Researcher: The binder, an antibody Fv, covers a surface of strands and adjoining loops on a VOC domain-containing protein, where aromatic and charged side chains lie close together.

Target: MSVTLEQIAVDCSDVLALATFWANVLETEVEAGSNEYAATVQRTAGGPAMMFLKVPEQPSGTKNRLHFDLASTDWAAEVDRLVSLGAKRHGEFTEYGVHWVTLTDPEGNVFDLAEAH

Starting Fv: VH: EVQLVESGGGLVQPGGSLRLSCAASGFEFDFFGMNWVRQAPGKGLEWVGEIRSSSRGSTTHYAESVKGRFTISRDDSKNSLYLQMNSLKTEDTAVYYCARSPPKLFVDDELVPGEFPWGQGTTVTVSS VL: DIVMTQTPLSLSVTPGQPASISCKSSQSLLLSNGDTYLNWVLQKPGQSPQRLIYEASNRDSGVPDRFSGSGSGTDFTLKISRVEAEDVGVYYCMQTLYGWTFGQGTKLEIK

Co-folded model of the target and the binder:
Amino acid sequence: MSVTLEQIAVDCSDVLALATFWANVLETEVEAGSNEYAATVQRTAGGPAMMFLKVPEQPSGTKNRLHFDLASTDWAAEVDRLVSLGAKRHGEFTEYGVHWVTLTDPEGNVFDLAEAH
Amino acid sequence: EVQLVESGGGLVQPGGSLRLSCAASGFEFDFFGMNWVRQAPGKGLEWVGEIRSSSRGSTTHYAESVKGRFTISRDDSKNSLYLQMNSLKTEDTAVYYCARSPPKLFVDDELVPGEFPWGQGTTVTVSS
Amino acid sequence: DIVMTQTPLSLSVTPGQPASISCKSSQSLLLSNGDTYLNWVLQKPGQSPQRLIYEASNRDSGVPDRFSGSGSGTDFTLKISRVEAEDVGVYYCMQTLYGWTFGQGTKLEIK
């Protein structure tokens, strides 16, 4: 029996705020029983759940070695929606026909939103 | 201050190899695509190839004239771009420039054009 | 592959007179985001290229207002309303949508 990717854990400072942000981004729910120390964002079809864990450390200032790559066929509207949810835009890029925006979540984690067709 | 500095040019015989470097400073290197452009003596600018930003997997694309012979790579820990040139031909004689892709950037939530920096160039001469 | 065709290949202009350079791409440079991936760059003698115009019609920072770009889709024009001695060099149109492709260049000289 092969392994499956069930959950991605994210260390953070404000568990419920960050979990709520990602639940809204992914259009899913924060699981019942979540609290200020640990929260789970329910998986969507085809993806793992996300778990958010309170840690005492502040971000180191170095770039994360993992980041999410999101895609949407309704790219422009979704960029605006993610900003309204608390994402910050950093740049809009086009490289060999691939078009995306780079954003950060409310705790500064970098992710991309690419235009899908 | 955004800076790009090429090095590694020189004289090499046909069929030989040479590795060019481009040292970058003044920006977050791994967020940007990088390009090599060359200019043969008395000729126009010719794109050699690109490497996509590291956040997008550093995929590469090449001009047909160099595909299979040249390899672009990057090392984000050293803020450096490389061009490995193999099976060199006399028509590869040129000044080689590195240049950063100029994306649009958000400054204070306003979208502005990014800078379009080029290096000073390094000269490659391929002759017997 | 996108081909960029630039005309004329050289211009000799009396100072104070206008100049016009045409650029045609083999494919539309308009992307679904509404942006046009056409730049104009100038390479002055002995220097690296510098951008003049981005997105077909917008002047880069510090570029004099005597430079203007226009066009859409596949046909583009750079105009210099009154050529000055400092404008000498080679002008390139370039696409940045699929890799980079340069036009052949237009050498501008003062008569």
């Amino acid at each position: 029996m092969s392994v499956t990717l069930e959950q991605i854990a994210v260390d953070c400072s404000d568990v419920l705020a960050l979990a709520t942000f990602w639940a809204n981004v992914l259009e899913t729910e924060v699981e019942a029983g979540s609290n200020e120390y640990a929260a789970t964002v329910q998986r969507t079809a085809g993806g793992p759940a996300m778990m958010f864990l309170k840690v005492p450390e502040q971000p180191s200032g170095t770039k994360n070695r993992l980041h999410f790559d999101l895609a949407s066929t309704d790219w422009a509207a979704e960029v605006d929606r993610l900003v309204s949810l608390g994402a910050k835009r950093h740049g809009e890029f086009t490289e060999y026909g691939v078009h995306w925006v780079t954003l950060t979540d409310p705790e500064g984690n970098v992710f991309d939103l690419a235009e899908a067709h | 201050e955004v800076q790009l500095v090429e090095s590694g040019g020189g004289l090499v015989q046909p069929g030989g190899s040479l590795r060019l470097s481009c040292a970058a400073s003044g920006f977050e290197f791994d967020f940007f695509g990088m390009n090599w452009v060359r200019q043969a003596p008395g000729k126009g600018l010719e794109w050699v190839g690109e490497i996509r930003s590291s956040s997008r997997g550093s995929t590469t694309h090449y001009a047909e004239s160099v595909k299979g012979r040249f390899t672009i790579s990057r090392d984000d820990s050293k803020n450096s771009l490389y061009l490995q040139m193999n099976s060199l031909k006399t028509e590869d004689t040129a000044v080689y420039y590195c240049a950063r892709s100029p994306p649009k950037l958000f400054v204070d939530d306003e979208l502005v054009p990014g800078e379009f920096p080029w290096g000073q160039g390094t000269t490659v001469t391929v002759s017997s | 592959d996108i081909v960029m065709t630039q005309t004329p290949l050289s211009l000799s202009v009396t100072p104070g007179q206008p100049a016009s350079i045409s650029c045609k791409s083999s494919q539309s440079l308009l992307l679904s985001n509404g942006d046009t991936y056409l730049n104009w760059v100038l390479q002055k003698p002995g220097q690296s290229p510098q951008r003049l115009i981005y997105e077909a019609s917008n002047r880069d920072s510090g570029v004099p207002d005597r430079f203007s770009g226009s066009g859409s889709g596949t046909d583009f024009t750079l105009k210099i309303s009154r050529v000055e001695a400092e404008d000498v060099g080679v002008y390139y149109c370039m696409q940045t949508l699929y890799g980079w492709t340069f036009g052949q260049g237009t050498k501008l000289e003062i008569k």

Modeller: Every structure and every effect on binding here is computed rather than measured. H: and L: mark the binder's heavy and light chains, each numbered sequentially, and unprefixed residues are the target's. Each variant is built on and compared with the best design so far, the reference.

Researcher: What do H:S55T, L:L97Y and L:G99S do together?

Modeller: They are predicted to weaken binding. In the reference, H:S55 in CDR-H2 hydrogen-bonds through its backbone to H67, while L:L97 and L:G99 in CDR-L3 graze Y96. All three side chains grow, so crowding is possible, but the variant has no reliable structure, and no single replacement can be blamed.

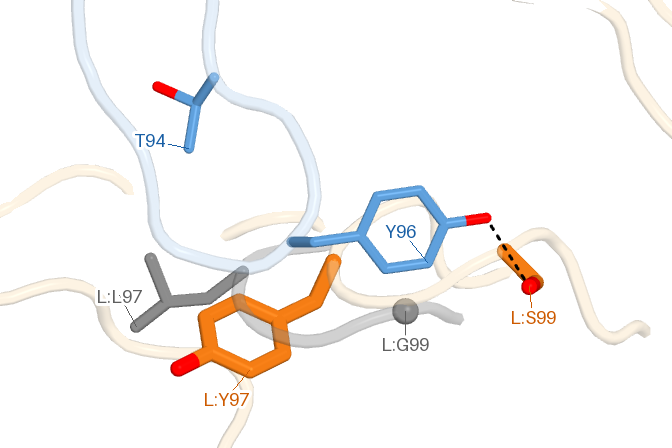
L:L97Y and L:G99S beside T94 and Y96, with old side chains gray, new ones orange and target residues blue. Throughout, dashed lines are the polar contacts of just the one model drawn; the text goes by what most predictions agree on, which may be fewer bonds.

Researcher: And H:P103V, in CDR-H3?

Modeller: Predicted affinity is lower. The proline rests against F93, whereas with valine the binder's placement is uncertain. A branched side chain may fit poorly there or alter the loop's shape.

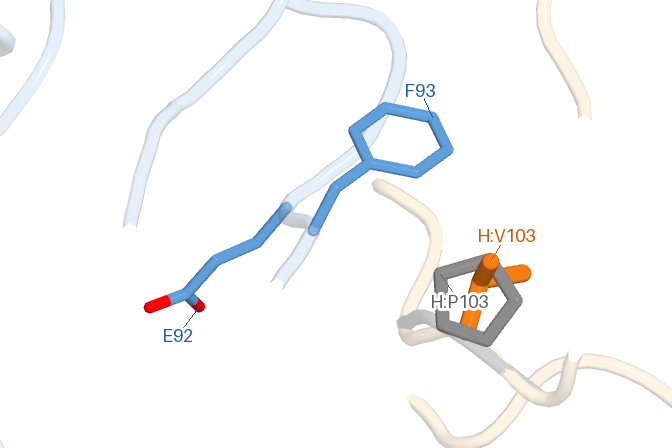
H:P103V near E92 and F93.

Researcher: What about H:F106M, further along that loop?

Modeller: Predicted binding is about the same, so the reference stays. Phenylalanine lies across R89, H90, G91 and V101; methionine retains only the R89 packing and the backbone hydrogen bond with H90. H:D109 loses its salt bridge to R89, but new contacts, including H:E28 with H90 and H:F32 with F93, may compensate.

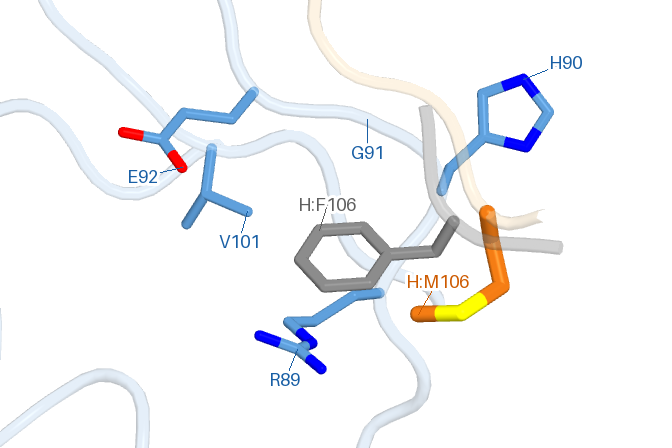
H:F106M with R89, H90, G91 and V101.

Researcher: How does H:F31L with L:S32H fare?

Modeller: The pair leaves predicted affinity essentially unchanged and is not kept. In CDR-H1, leucine gives up phenylalanine's contact with V110 and only brushes F93. In CDR-L1, histidine settles against E115, where serine only skims H117. The loss and gain may cancel.

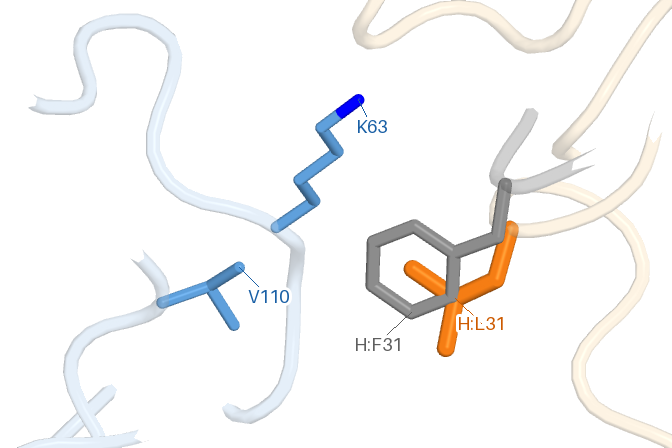
H:F31L near K63 and V110.

Researcher: What does H:R52K do in CDR-H2?

Modeller: It is predicted to weaken binding. Arginine lies against E95, and the lysine variant cannot be placed with confidence. Both are positive, which suggests that arginine's reach or flat guanidinium group matters beyond its charge.

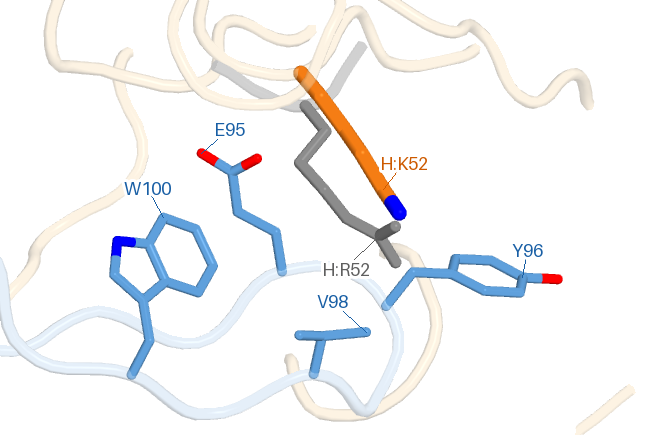
H:R52K with E95, Y96 and W100.

Researcher: And H:S55L?

Modeller: There is no appreciable change in predicted affinity, so serine stays. Leucine preserves the backbone hydrogen bond and packing with H67 and also reaches V110. This position appears to have room for a larger side chain, with little reward for the added nonpolar contact.

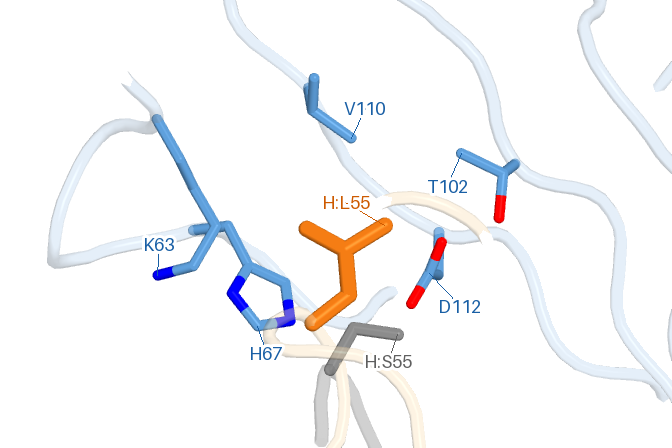
H:S55L with H67 and V110.

Researcher: What comes of combining H:S55D, H:R56V and H:L111E?

Modeller: Predicted affinity is higher, and this variant becomes the reference. H:D55 keeps serine's backbone bond to H67, adds a side-chain hydrogen bond to it and forms a salt bridge with K63, although it sits near the similarly charged D112. H:V56 still touches W100 but lacks arginine's salt bridges to D69 and D112. In CDR-H3, H:L111 grazes E92, while H:E111 has no lasting target contact. The aspartate's polar bonds are a plausible source of the gain, but the three replacements are not separated.

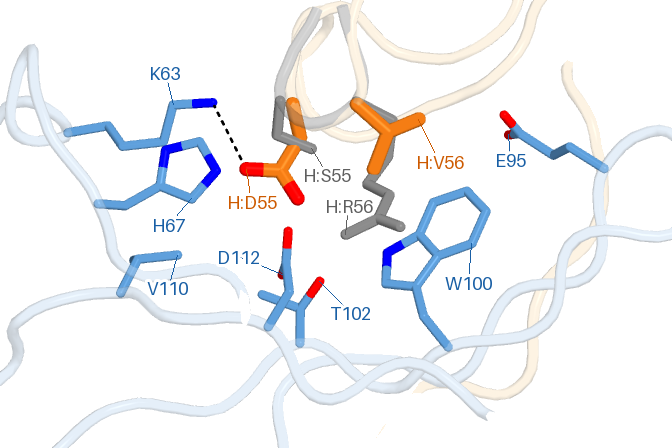
H:S55D and H:R56V with K63, H67, W100 and D112.

Researcher: From there, what about H:V56R with H:P103A?

Modeller: This pair is predicted to strengthen binding, and both replacements enter the reference. The restored arginine regains its salt bridges to D69 and D112 while lying against W100, a natural match for acids beside an aromatic ring. Alanine keeps proline's contact with F93. The bridges may explain the gain, though alanine could contribute too.

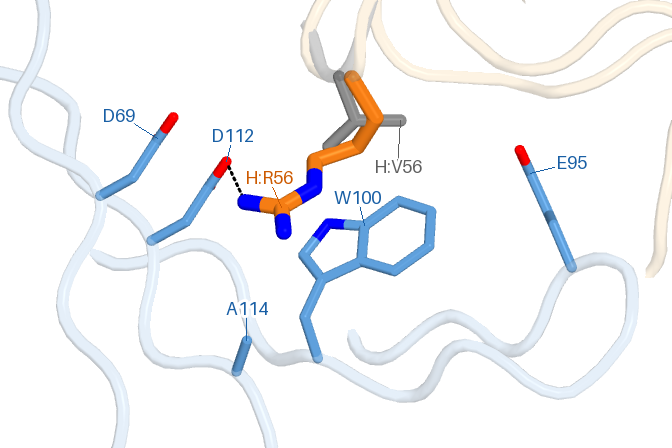
H:V56R with D69, W100 and D112.

Researcher: What happens with H:K104Y and H:F106Y in CDR-H3?

Modeller: Predicted affinity drops, so neither is kept. Both tyrosines preserve the earlier packing and backbone bonds, H:Y104 with E92 and H:Y106 with H90, and H:Y106 adds a hydrogen bond to E92. Elsewhere, H:E50, H:R52 and H:H61 gain contacts with Y96, while H:D30 and H:F31 lose theirs with K63, and H:G33 its bond to E95. These exchanges do not clearly explain the drop.

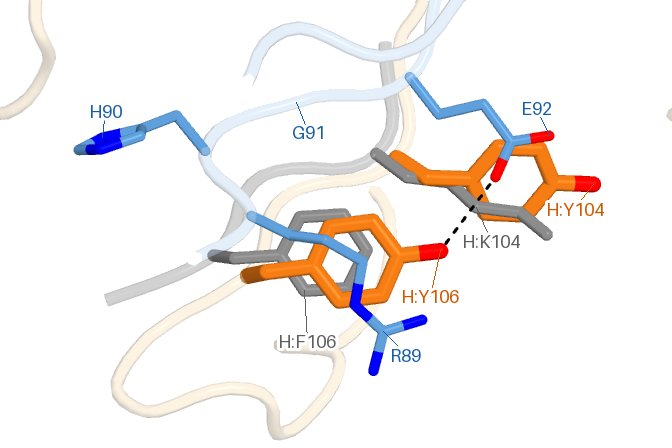
H:K104Y and H:F106Y with R89, H90, G91 and E92.

Researcher: And H:L105V, between those positions?

Modeller: It is predicted to strengthen binding and joins the reference. Leucine only skims H90 and G91, and valine only H90. The same Y96 contacts appear, and the same K63 and E95 contacts disappear, as with the two tyrosines, so that shift alone cannot explain the opposite outcome. Valine favors an extended backbone and might steady this stretch against the target's strand, but that is conjecture.

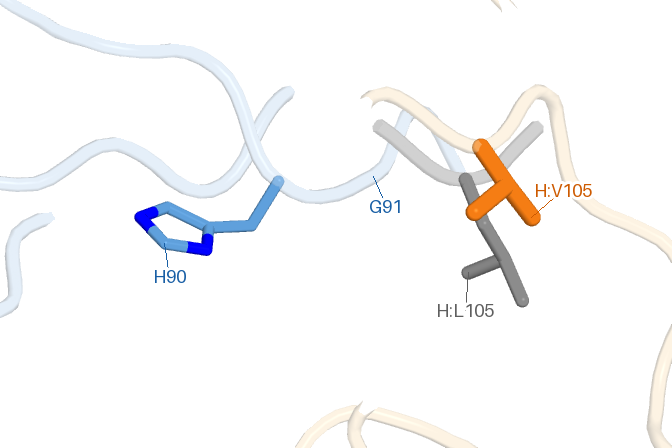
H:L105V beside H90 and G91.

Researcher: What is the effect of H:D109Q, also in CDR-H3?

Modeller: Lower predicted affinity, so aspartate stays. It touches V83 and holds R89 through a salt bridge and hydrogen bonds. Glutamine rests against K88 and keeps a bond to the R89 backbone, but cannot supply the charge. That loss probably matters, though the salt bridge between H:R52 and E95 also disappears.

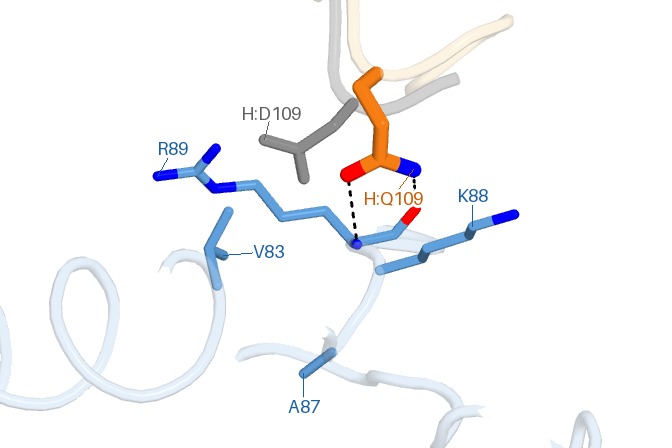
H:D109Q with V83, K88 and R89.

Researcher: How about H:S54D in CDR-H2?

Modeller: Predicted binding holds level, and the reference is unchanged. Serine hardly reaches K63, whereas aspartate packs against it and forms a salt bridge. The cost of stripping water from the charges may offset their attraction.

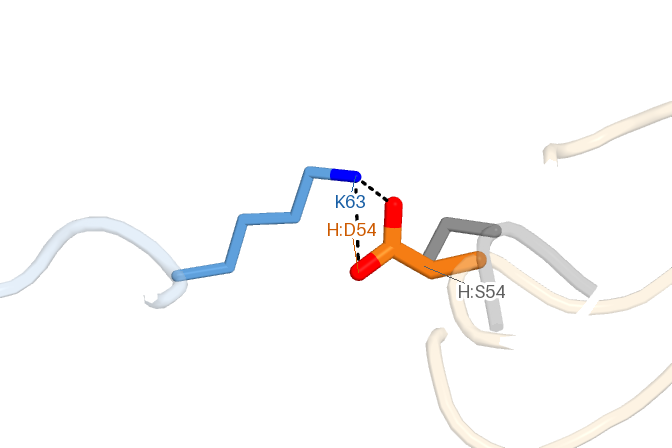
H:S54D beside K63.

Researcher: What does H:R52K do on the current reference?

Modeller: Predicted affinity is much lower, so arginine remains. Here it forms a salt bridge with E95 and lies against Y96. Lysine touches both but makes no bridge, and the contacts of framework residue H:H61 with Y96 and of L:S32 with H117 are also reduced. Arginine's geometry again seems to matter, perhaps in organizing the surrounding interface.

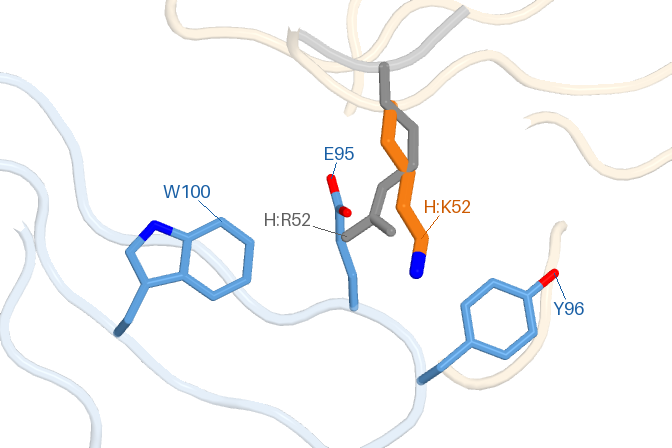
H:R52K near E95, Y96 and W100.

Researcher: And H:R56D?

Modeller: The replacement is predicted to weaken binding and is dropped. Aspartate still meets W100 but loses the salt bridge to D112, and H:R52 loses its bridge to E95. Neutral valine is tolerated in the earlier combination, so the trouble may include adding a negative charge beside H:D55 and an acidic target patch.

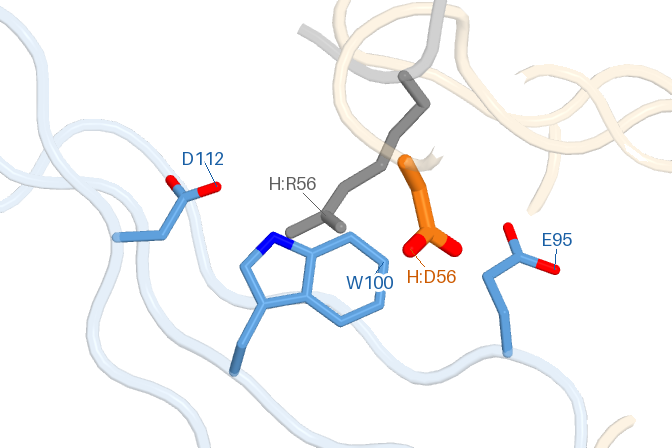
H:R56D with E95, W100 and D112.

Researcher: What about H:S54M, H:D55Y and H:V105L together?

Modeller: Predicted affinity is lower, and the reference stands. Methionine makes fuller contact with K63 than serine does. Tyrosine lies against K63 and V110 but gives up aspartate's hydrogen bond and packing with H67. Leucine, like valine, just brushes H90, yet it undoes a favorable replacement. Either that reversal or the loss at H67 could be responsible.

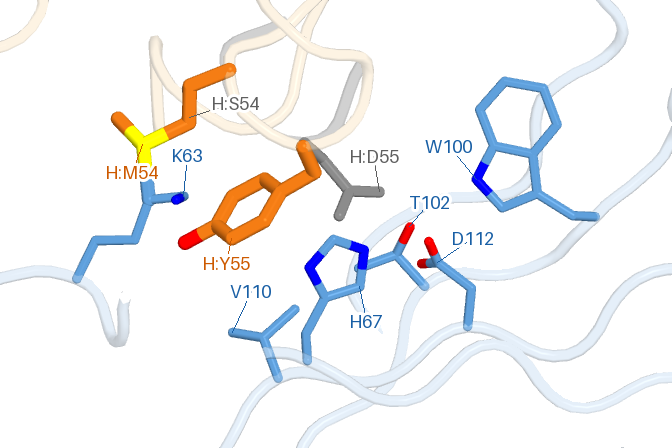
H:S54M and H:D55Y with K63, H67 and V110.

Researcher: Which design is best overall?

Modeller: The one carrying H:S55D, H:P103A, H:L105V and H:L111E, with the light chain unchanged. Its predicted affinity is much higher than the starting design's, and its interface is modelled with confidence.

Final Fv: VH: EVQLVESGGGLVQPGGSLRLSCAASGFEFDFFGMNWVRQAPGKGLEWVGEIRSSDRGSTTHYAESVKGRFTISRDDSKNSLYLQMNSLKTEDTAVYYCARSPAKVFVDDEEVPGEFPWGQGTTVTVSS VL: DIVMTQTPLSLSVTPGQPASISCKSSQSLLLSNGDTYLNWVLQKPGQSPQRLIYEASNRDSGVPDRFSGSGSGTDFTLKISRVEAEDVGVYYCMQTLYGWTFGQGTKLEIK

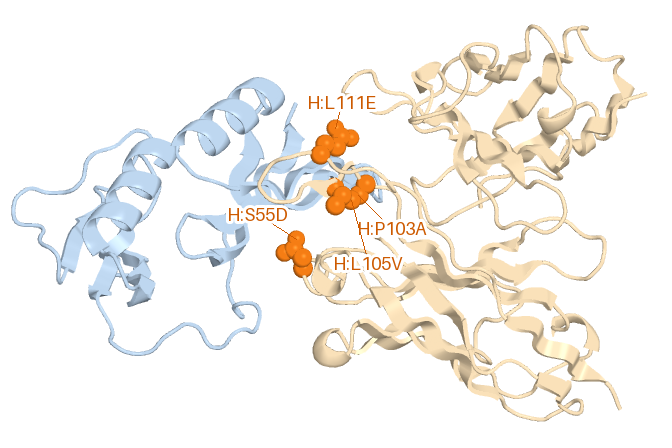
The whole final complex, with the target pale blue, the binder pale orange and side chains that differ from the start as orange spheres.

Researcher: What does this target want from a binder?

Modeller: The predictions favor arginine where acids adjoin aromatic rings: H:R52 at E95 and Y96, and H:R56 at D112 and W100. They favor negative charge at H:D109, facing R89, and a CDR-H3 that pairs its backbone with E92 and H90 through H:K104 and H:F106, with valine between them. Small H:A103 against F93 and polar H:D55 at H67 also suit the site, though their support comes only from combined replacements. H:E50, H:H61 and CDR-L3 complete the interface around Y96.

The predictions argue against lysine at H:52, aspartate at H:56, valine at H:103, glutamine at H:109 and paired tyrosines at H:104 and H:106. An added contact, such as H:D54 with K63 or H:L55 with V110, is not enough by itself to raise predicted affinity.